Engineer: The site on this PilZ domain-containing protein from Chloroflexota mixes exposed hydrophobic side chains with both acidic and basic ones. How does a small helical binder cover the greasy parts while accommodating those charges?

The target sequence is: MTERRVESRKKLMAFTTVRDKSQGALLGYLGNLTFHGLLVIGEKPLDVNARYTLQLDFPDALPDAHTRQMIIEARVARCIPDPENPREYNIGFEFLHVTQAQTNLIQSLLERYHFRYQD

The starting minibinder is: QALLDAEEMMEDYSALFRKYPRPSRQLFRVFRKGIRESGLSPEEQEEYFEDFLERAEEFLEKELRRLQ

Predicted structure:
């Protein structure tokens, strides 16, 4: 399928919440995204290796999928207090199982937004 | 005229920080990380900051309305 690019530039930030789907609890806001994981900026420390079913809610529907959310299983790979604000944490998640549909969603997000790992 | 718009947006950002201090800080950290890694010109950075302010307010108001 040929991707259609509009002449607008990429947006710098995807205003995306990340929730624990099983409890409905807000874990934080999406800080970075790759095909292998994501970064959450949150206020609650999480245990490394803990597993979560994550719900990402995007601000805009993706054009080709008519979806504003992604549900994906991940584990906490790291949880590091922010050096400038120790009540906030940079929480790295690694995806456990990524389907082709999820890969396509991630690709679409990477094409619309600047994320650090856009090599 | 562009200077006046920038001052107005800085005032809006201050109001946003007062109303939603923690979420606003979290969003600004995400935005600042993107700016620092982007290689954008100062003019481009200003355009993105204006967009960030407008989008951040809309996003936080929507999140507040979703609270149970």
């Amino acid at each position: 399928m040929t991707e259609r690019r509009v002449e607008s530039r990429k947006k710098l930030m995807a205003f995306t919440t990340v929730r624990d789907k099983s409890q409905g609890a807000l874990l934080g806001y999406l800080g970075n995204l790759t095909f292998h994981g994501l970064l959450v900026i949150g206020e609650k420390p999480l245990d490394v290796n803990a597993r979560y079913t994550l719900q990402l809610d995007f601000p805009d529907a993706l054009p080709d999928a008519h979806t504003r959310q992604m549900i994906i299983e991940a584990r906490v790979a790291r949880c590091i207090p922010d050096p400038e604000n120790p009540r906030e944490y940079n929480i790295g998640f690694e995806f456990l199982h990524v389907t082709q549909a999820q890969t396509n969603l991630i690709q679409s997000l990477l094409e619309r937004y600047h994320f650090r790992y856009q090599d | 005229q562009a200077l006046l718009d920038a001052e107005e947006m800085m005032e809006d950002y201050s109001a946003l920080f007062r109303k939603y201090p923690r979420p606003s800080r979290q969003l600004f950290r995400v935005f600042r990380k993107g700016i620092r890694e982007s290689g954008l010109s100062p003019e481009e950075q200003e355009e993105y900051f204006e967009d960030f302010l407008e989008r951040a307010e809309e996003f936080l108001e929507k999140e507040l309305r979703r609270l149970q």

Analyst: It begins with its third and fourth helices against the target's L12, M13, F15 and Y29, and salt bridges around them. All structures and binding outcomes here are computed predictions, not measurements.

Engineer: The first round changes L to T at position 27, where the binder's third helix rests on the target's M13, F15 and Y29. Does it gain or lose affinity against the baseline, our best design so far?

Analyst: It loses predicted affinity, and no reliable binding arrangement emerges. Threonine is probably too short and polar to replace leucine on that patch. L27 stays.

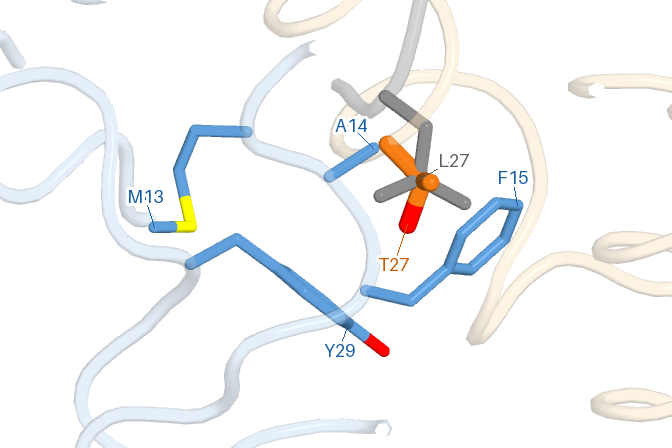
L to T at position 27 near the target's M13, F15 and Y29, with the old side chain gray, the new one orange and target residues blue. Dashes in these pictures mark polar contacts in a single prediction; the text counts only contacts that most of the models share.

Engineer: Next is R to K at position 22, which pairs with the target's E43 and sits near its positive R87. Is binding preserved, improved or reduced?

Analyst: Preserved, in the prediction. Lysine keeps the E43 salt bridge and is no longer close to R87, so either positive side chain seems adequate. The baseline stands.

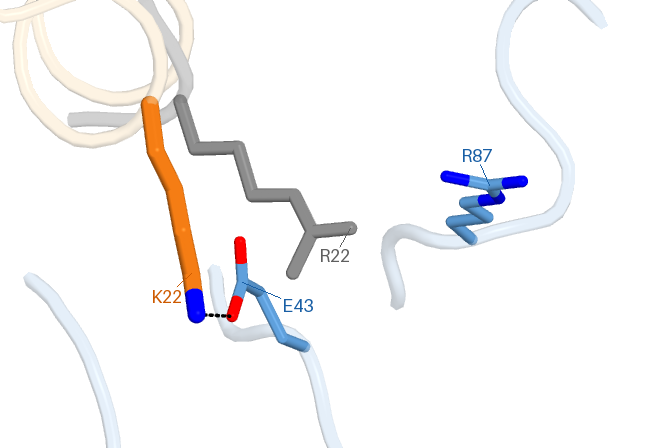
R to K at position 22, with the target's E43 and R87.

Engineer: Does E to Q at position 37, which lies against the target's R116, leave affinity intact?

Analyst: Yes, predicted affinity is intact. Glutamine touches R116 too, suggesting that the negative charge contributes little. The substitution is not carried forward.

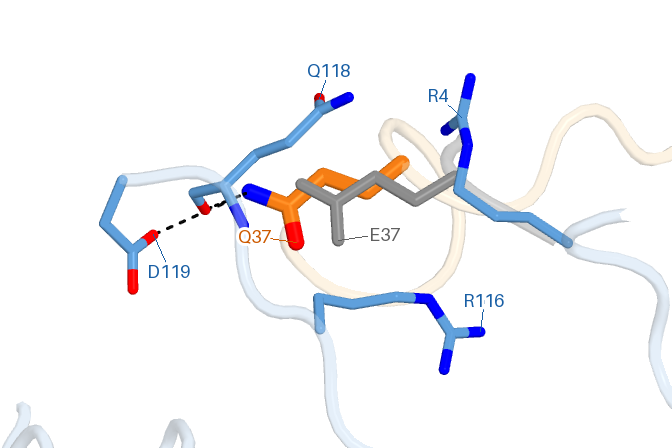
E to Q at position 37, with the target's R116 and nearby residues.

Engineer: On the fourth helix, binder A56 touches the target's F15. How would binding shift with A to V at position 56?

Analyst: It is not expected to shift. Valine still meets F15, while neighbouring contacts are traded: binder L27 and V30 leave the target's M13, and V30 picks up its A14. The baseline keeps alanine.

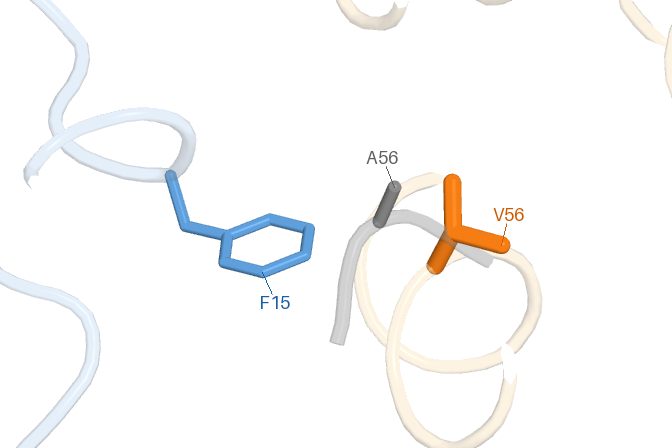
A to V at position 56, beside the target's F15.

Engineer: And A to I at position 56, at that same F15 contact: a gain or a loss?

Analyst: Neither; modelled affinity is conserved. Isoleucine also sits on F15, and binder L27 again loses the target's M13. Extra hydrophobic bulk apparently fits without helping, so alanine remains.

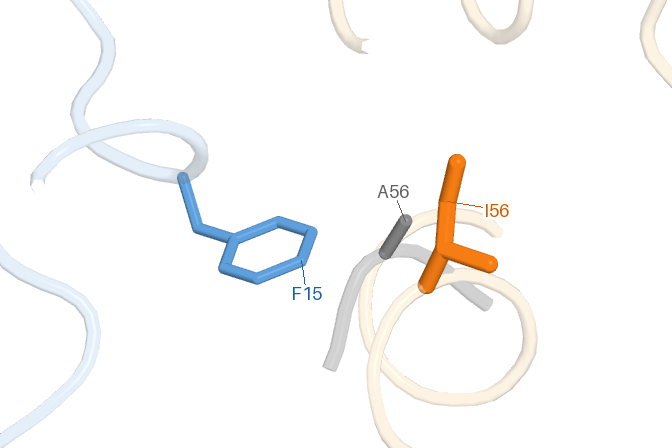
A to I at position 56, beside the target's F15.

Engineer: This round combines L to W at position 27 with R to L at position 29. Binder L27 covers the hydrophobic patch, while R29 lies on the target's I41, forms salt bridges with D82 and E88, and hydrogen-bonds to N90. What happens to binding?

Analyst: It is predicted to be reduced, with no dependable placement of the binder. Tryptophan may crowd the patch, and leucine cannot form salt bridges, but their effects can't be separated. Both are dropped.

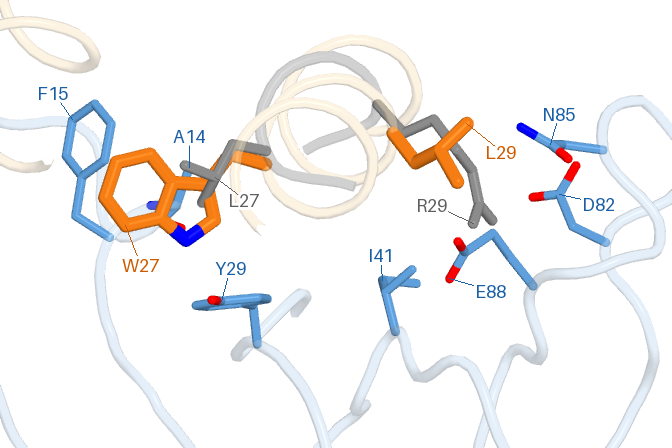
L to W at position 27 and R to L at position 29, with the target's F15, Y29, I41, D82 and E88.

Engineer: Binder P23 rests on the target's Y29. Does affinity survive P to T at position 23?

Analyst: Predicted affinity actually increases, making this the new baseline. Threonine only grazes Y29, and binder R29 loses its links to the target's D82 and N90, so the contacts don't explain the gain. Replacing proline may let the helix settle differently.

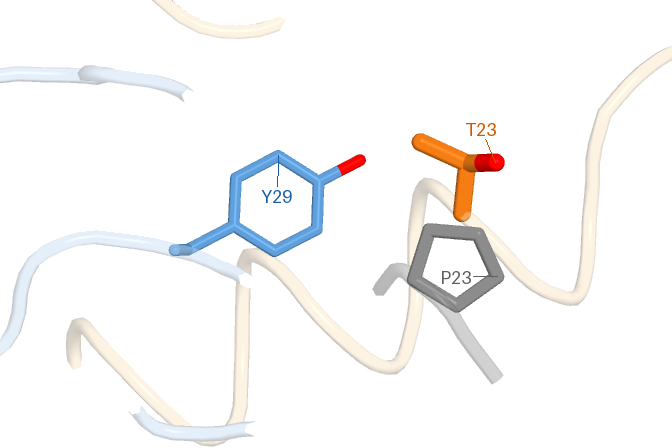
P to T at position 23, next to the target's Y29.

Engineer: How would binding respond to G to Q at position 34, where the third helix hardly reaches the target's L12?

Analyst: It would probably not move. Glutamine lies against L12 and hydrogen-bonds to the backbone of the target's G31, but those contacts may only repay the cost of confining a flexible polar side chain. The baseline keeps glycine.

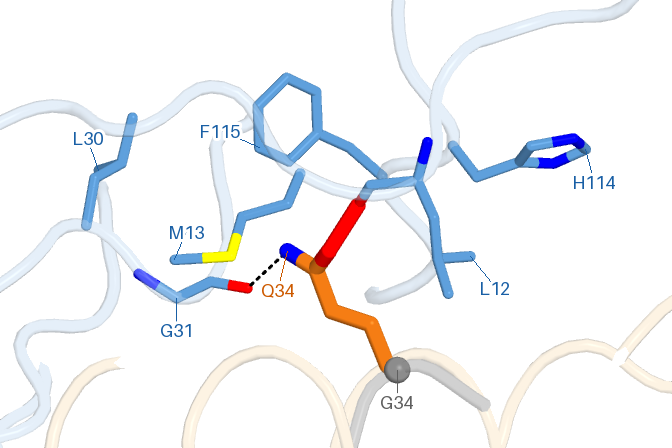
G to Q at position 34, with the target's L12, M13 and G31.

Engineer: Take L to A at position 27, again over the target's M13, F15 and Y29. Is affinity gained or lost?

Analyst: The predicted loss is large, and the binder finds no convincing position. A methyl group presumably leaves unfilled the space that leucine occupies, so leucine is kept.

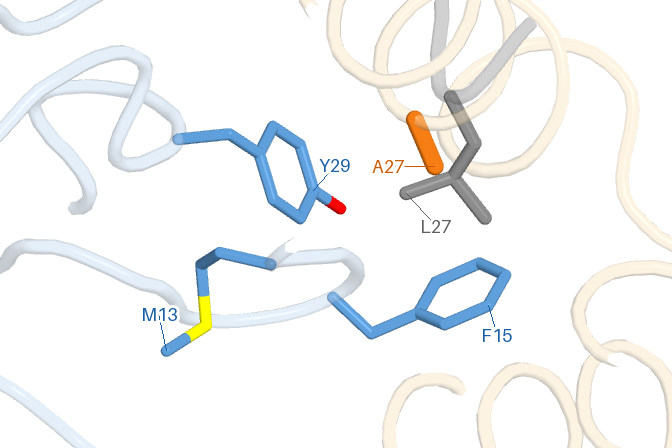
L to A at position 27, with the target's M13, F15 and Y29.

Engineer: Now L to T at position 27 comes with V to A at position 30. Binder L27 has those same contacts, and V30 touches the target's M13 and I41. Is binding preserved, improved or reduced?

Analyst: Greatly reduced in the model, with no trustworthy complex. Threonine at 27 is already unfavorable alone, so this says little about alanine at 30. Neither is adopted.

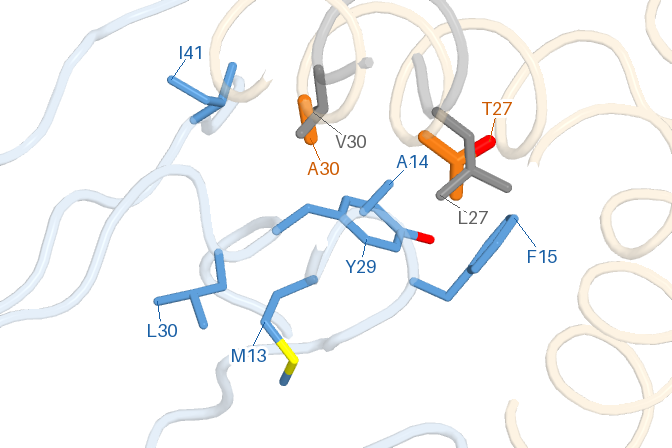
L to T at position 27 and V to A at position 30, with the target's M13, F15, Y29 and I41.

Engineer: What about F to S at position 31 with R to A at position 66? Binder F31 contacts the target's L12, and R66 sits near its like-charged R19. Does affinity hold?

Analyst: No, computed affinity drops sharply, and the placement is uncertain. Losing aromatic cover over L12 is the more plausible cause, though neither substitution is isolated. The baseline is unchanged.

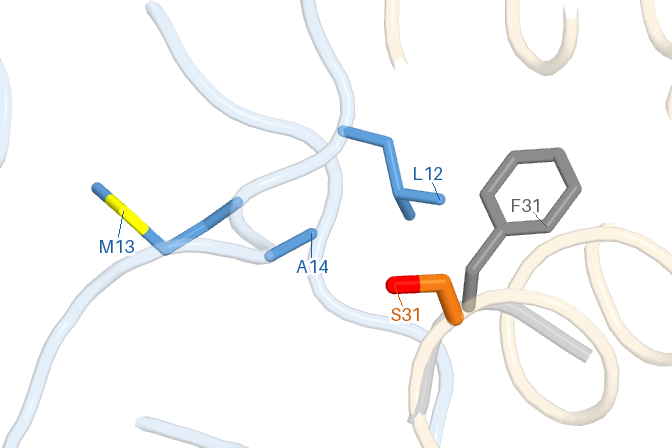
F to S at position 31, with the target's L12, M13 and A14.

Engineer: Binder R55 touches the target's F15 and positive K11, and forms a salt bridge with its D60. How would R to E at position 55 shift binding?

Analyst: Probably not at all, by the prediction. Glutamate keeps the F15 contact and sheds both the K11 repulsion and the D60 bridge, while binder D51 pairs with the target's R9. These effects may cancel, and arginine stays.

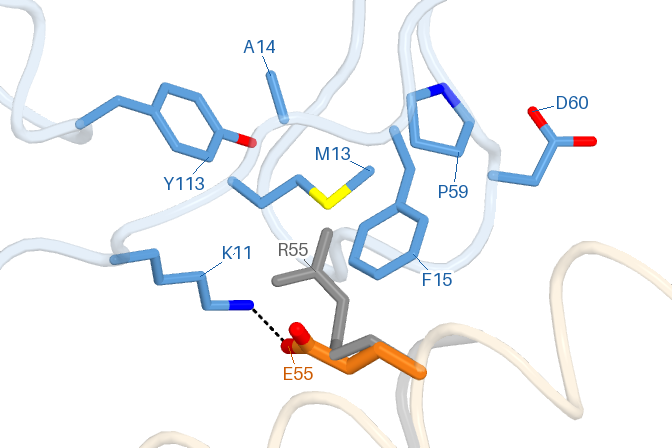
R to E at position 55, with the target's K11, F15 and D60.

Engineer: Next come E to D at position 47 and R to K at position 66. Binder E47 forms a salt bridge with the target's R9, and R66 is near its R19. Gain or loss?

Analyst: Neither; expected affinity is conserved. The shorter aspartate scarcely reaches R9, and lysine makes no lasting target contact. Either both interactions are minor or their removal balances out. The baseline carries on.

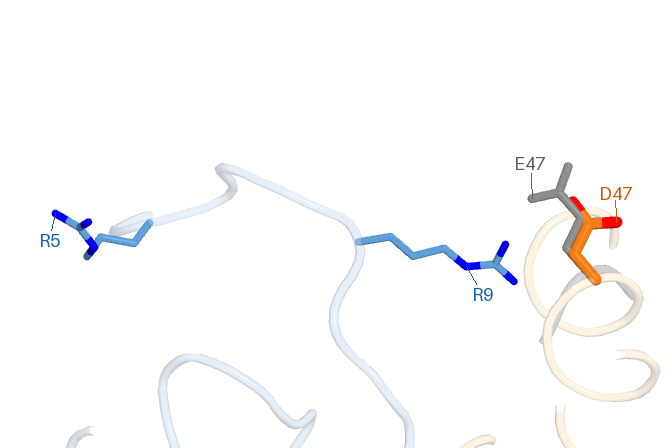
E to D at position 47, with the target's R5 and R9.

Engineer: With R to F at position 55, replacing the arginine that meets the target's K11, F15 and D60, how does binding fare?

Analyst: It is predicted to be reduced. Phenylalanine contacts the target's F15 and P59, but binder L27 and F52 lose the target's M13, and binder A56 loses F15. Since glutamate is tolerated, a rigid ring disturbing its neighbours is a likelier cause than the missing bridge. Arginine is retained.

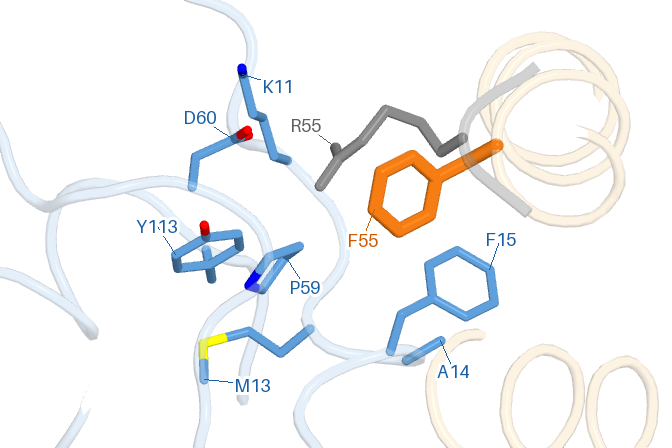
R to F at position 55, with the target's M13, F15, P59 and D60.

Engineer: Consider Y to V at position 48 with A to N at position 56. Binder Y48 lies along the target's R9, K11 and L12 and hydrogen-bonds to H114 and the K10 backbone; A56 touches the target's F15. Is affinity left intact?

Analyst: No, modelled affinity falls steeply, with no credible binding geometry. Valine lacks tyrosine's reach and hydroxyl, and asparagine puts a polar group beside F15. Either could be responsible, and both are discarded.

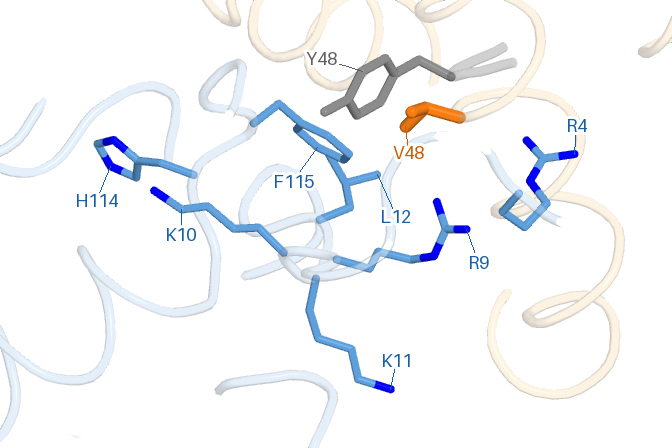
Y to V at position 48, with the target's R9, K10, K11, L12 and H114.

Engineer: How would binding shift with V to A at position 30 plus G to Q at position 34? Binder V30 sits on the target's M13 and I41, and G34 just brushes its L12.

Analyst: It is predicted to strengthen greatly, and this becomes the baseline. The binder repositions, with A30 on the target's A14 and I41. Binder Q34 hydrogen-bonds to the target backbone at K11, M13 and Y113, and nestles against L12, M13 and F115. Binder R25 also gains a salt bridge with the target's E88. Glutamine alone is neutral, so the smaller residue one helical turn away probably lets it seat differently.

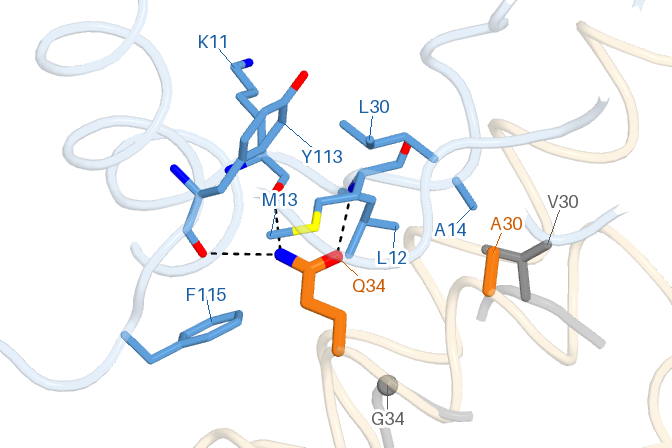
V to A at position 30 and G to Q at position 34, with the target's K11, M13, A14, Y113 and F115.

Engineer: Now L to T at position 27 is paired with Y to R at position 48. In this baseline, binder L27 touches the target's A14, F15 and Y29, and Y48 its F115. Does affinity rise or fall?

Analyst: Predicted affinity falls heavily, and no well-defined complex forms. Threonine may underfill the patch, and arginine adds positive charge near a basic target loop, but the blame can't be divided. The baseline holds.

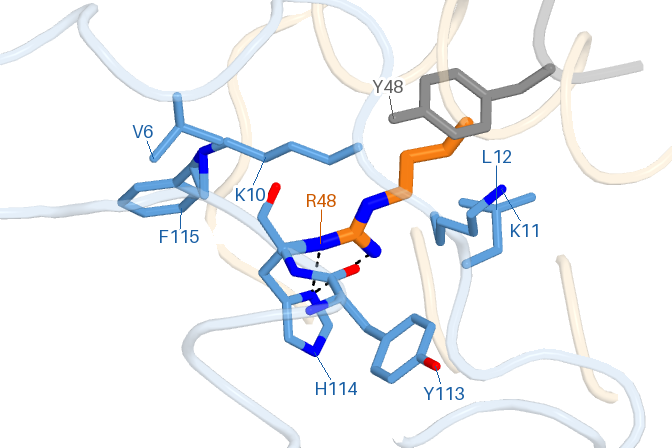
Y to R at position 48, with the target's K10, K11, L12 and F115.

Engineer: And L to T at position 27 alone, over the target's A14, F15 and Y29: preserved, improved or reduced?

Analyst: Strongly reduced, according to the prediction. Threonine still touches F15 and Y29 but misses A14, and binder Q34 loses the target's L12. Leucine's reach seems to matter in this arrangement too, so it stays. This substitution alone could account for the previous round's drop.

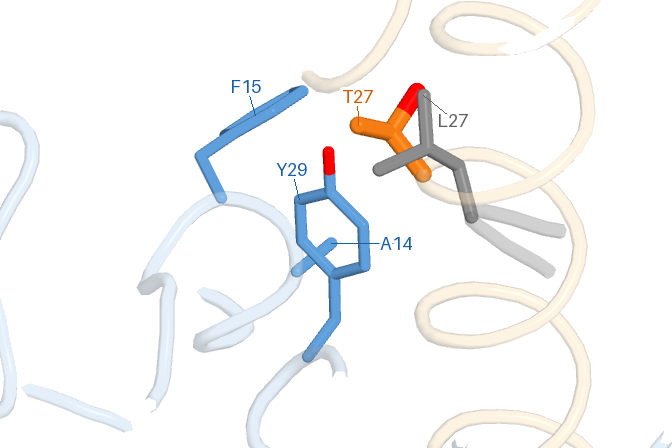
L to T at position 27, with the target's A14, F15 and Y29.

Engineer: Which design is best overall?

Analyst: The one with P to T at position 23, V to A at position 30 and G to Q at position 34. Its predicted binding is far better than the start's, and its interface is modelled with confidence.

Its sequence is: QALLDAEEMMEDYSALFRKYPRTSRQLFRAFRKQIRESGLSPEEQEEYFEDFLERAEEFLEKELRRLQ

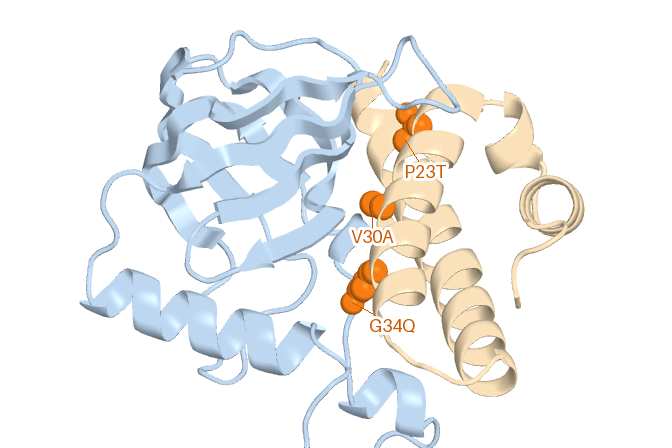
The whole final complex, with the target pale blue, the binder pale orange and side chains that differ from the start as orange spheres.

Engineer: So what does this target want from a binder?

Analyst: The predictions favor leucine at binder position 27, covering the target's A14, F15 and Y29, with threonine over proline at 23. They favor a small residue at 30 together with glutamine at 34, whose amide can engage exposed target backbone.

In the modelled interface, binder F31, Y48, F52 and F59 provide aromatic cover for the target's L12, F115, F15 and Y29, while binder R25, R29 and R32 meet the target's acidic D82, E84 and E88. These look worth keeping, though none is tested alone.

Binder positions 22, 37 and 47 tolerate conservative substitutions, 55 accepts either charge, and 56 takes alanine, valine or isoleucine, at least before the binder repositions. The predictions argue against shrinking position 27 or putting phenylalanine at 55, and, less certainly, against removing the rings at 31 and 48.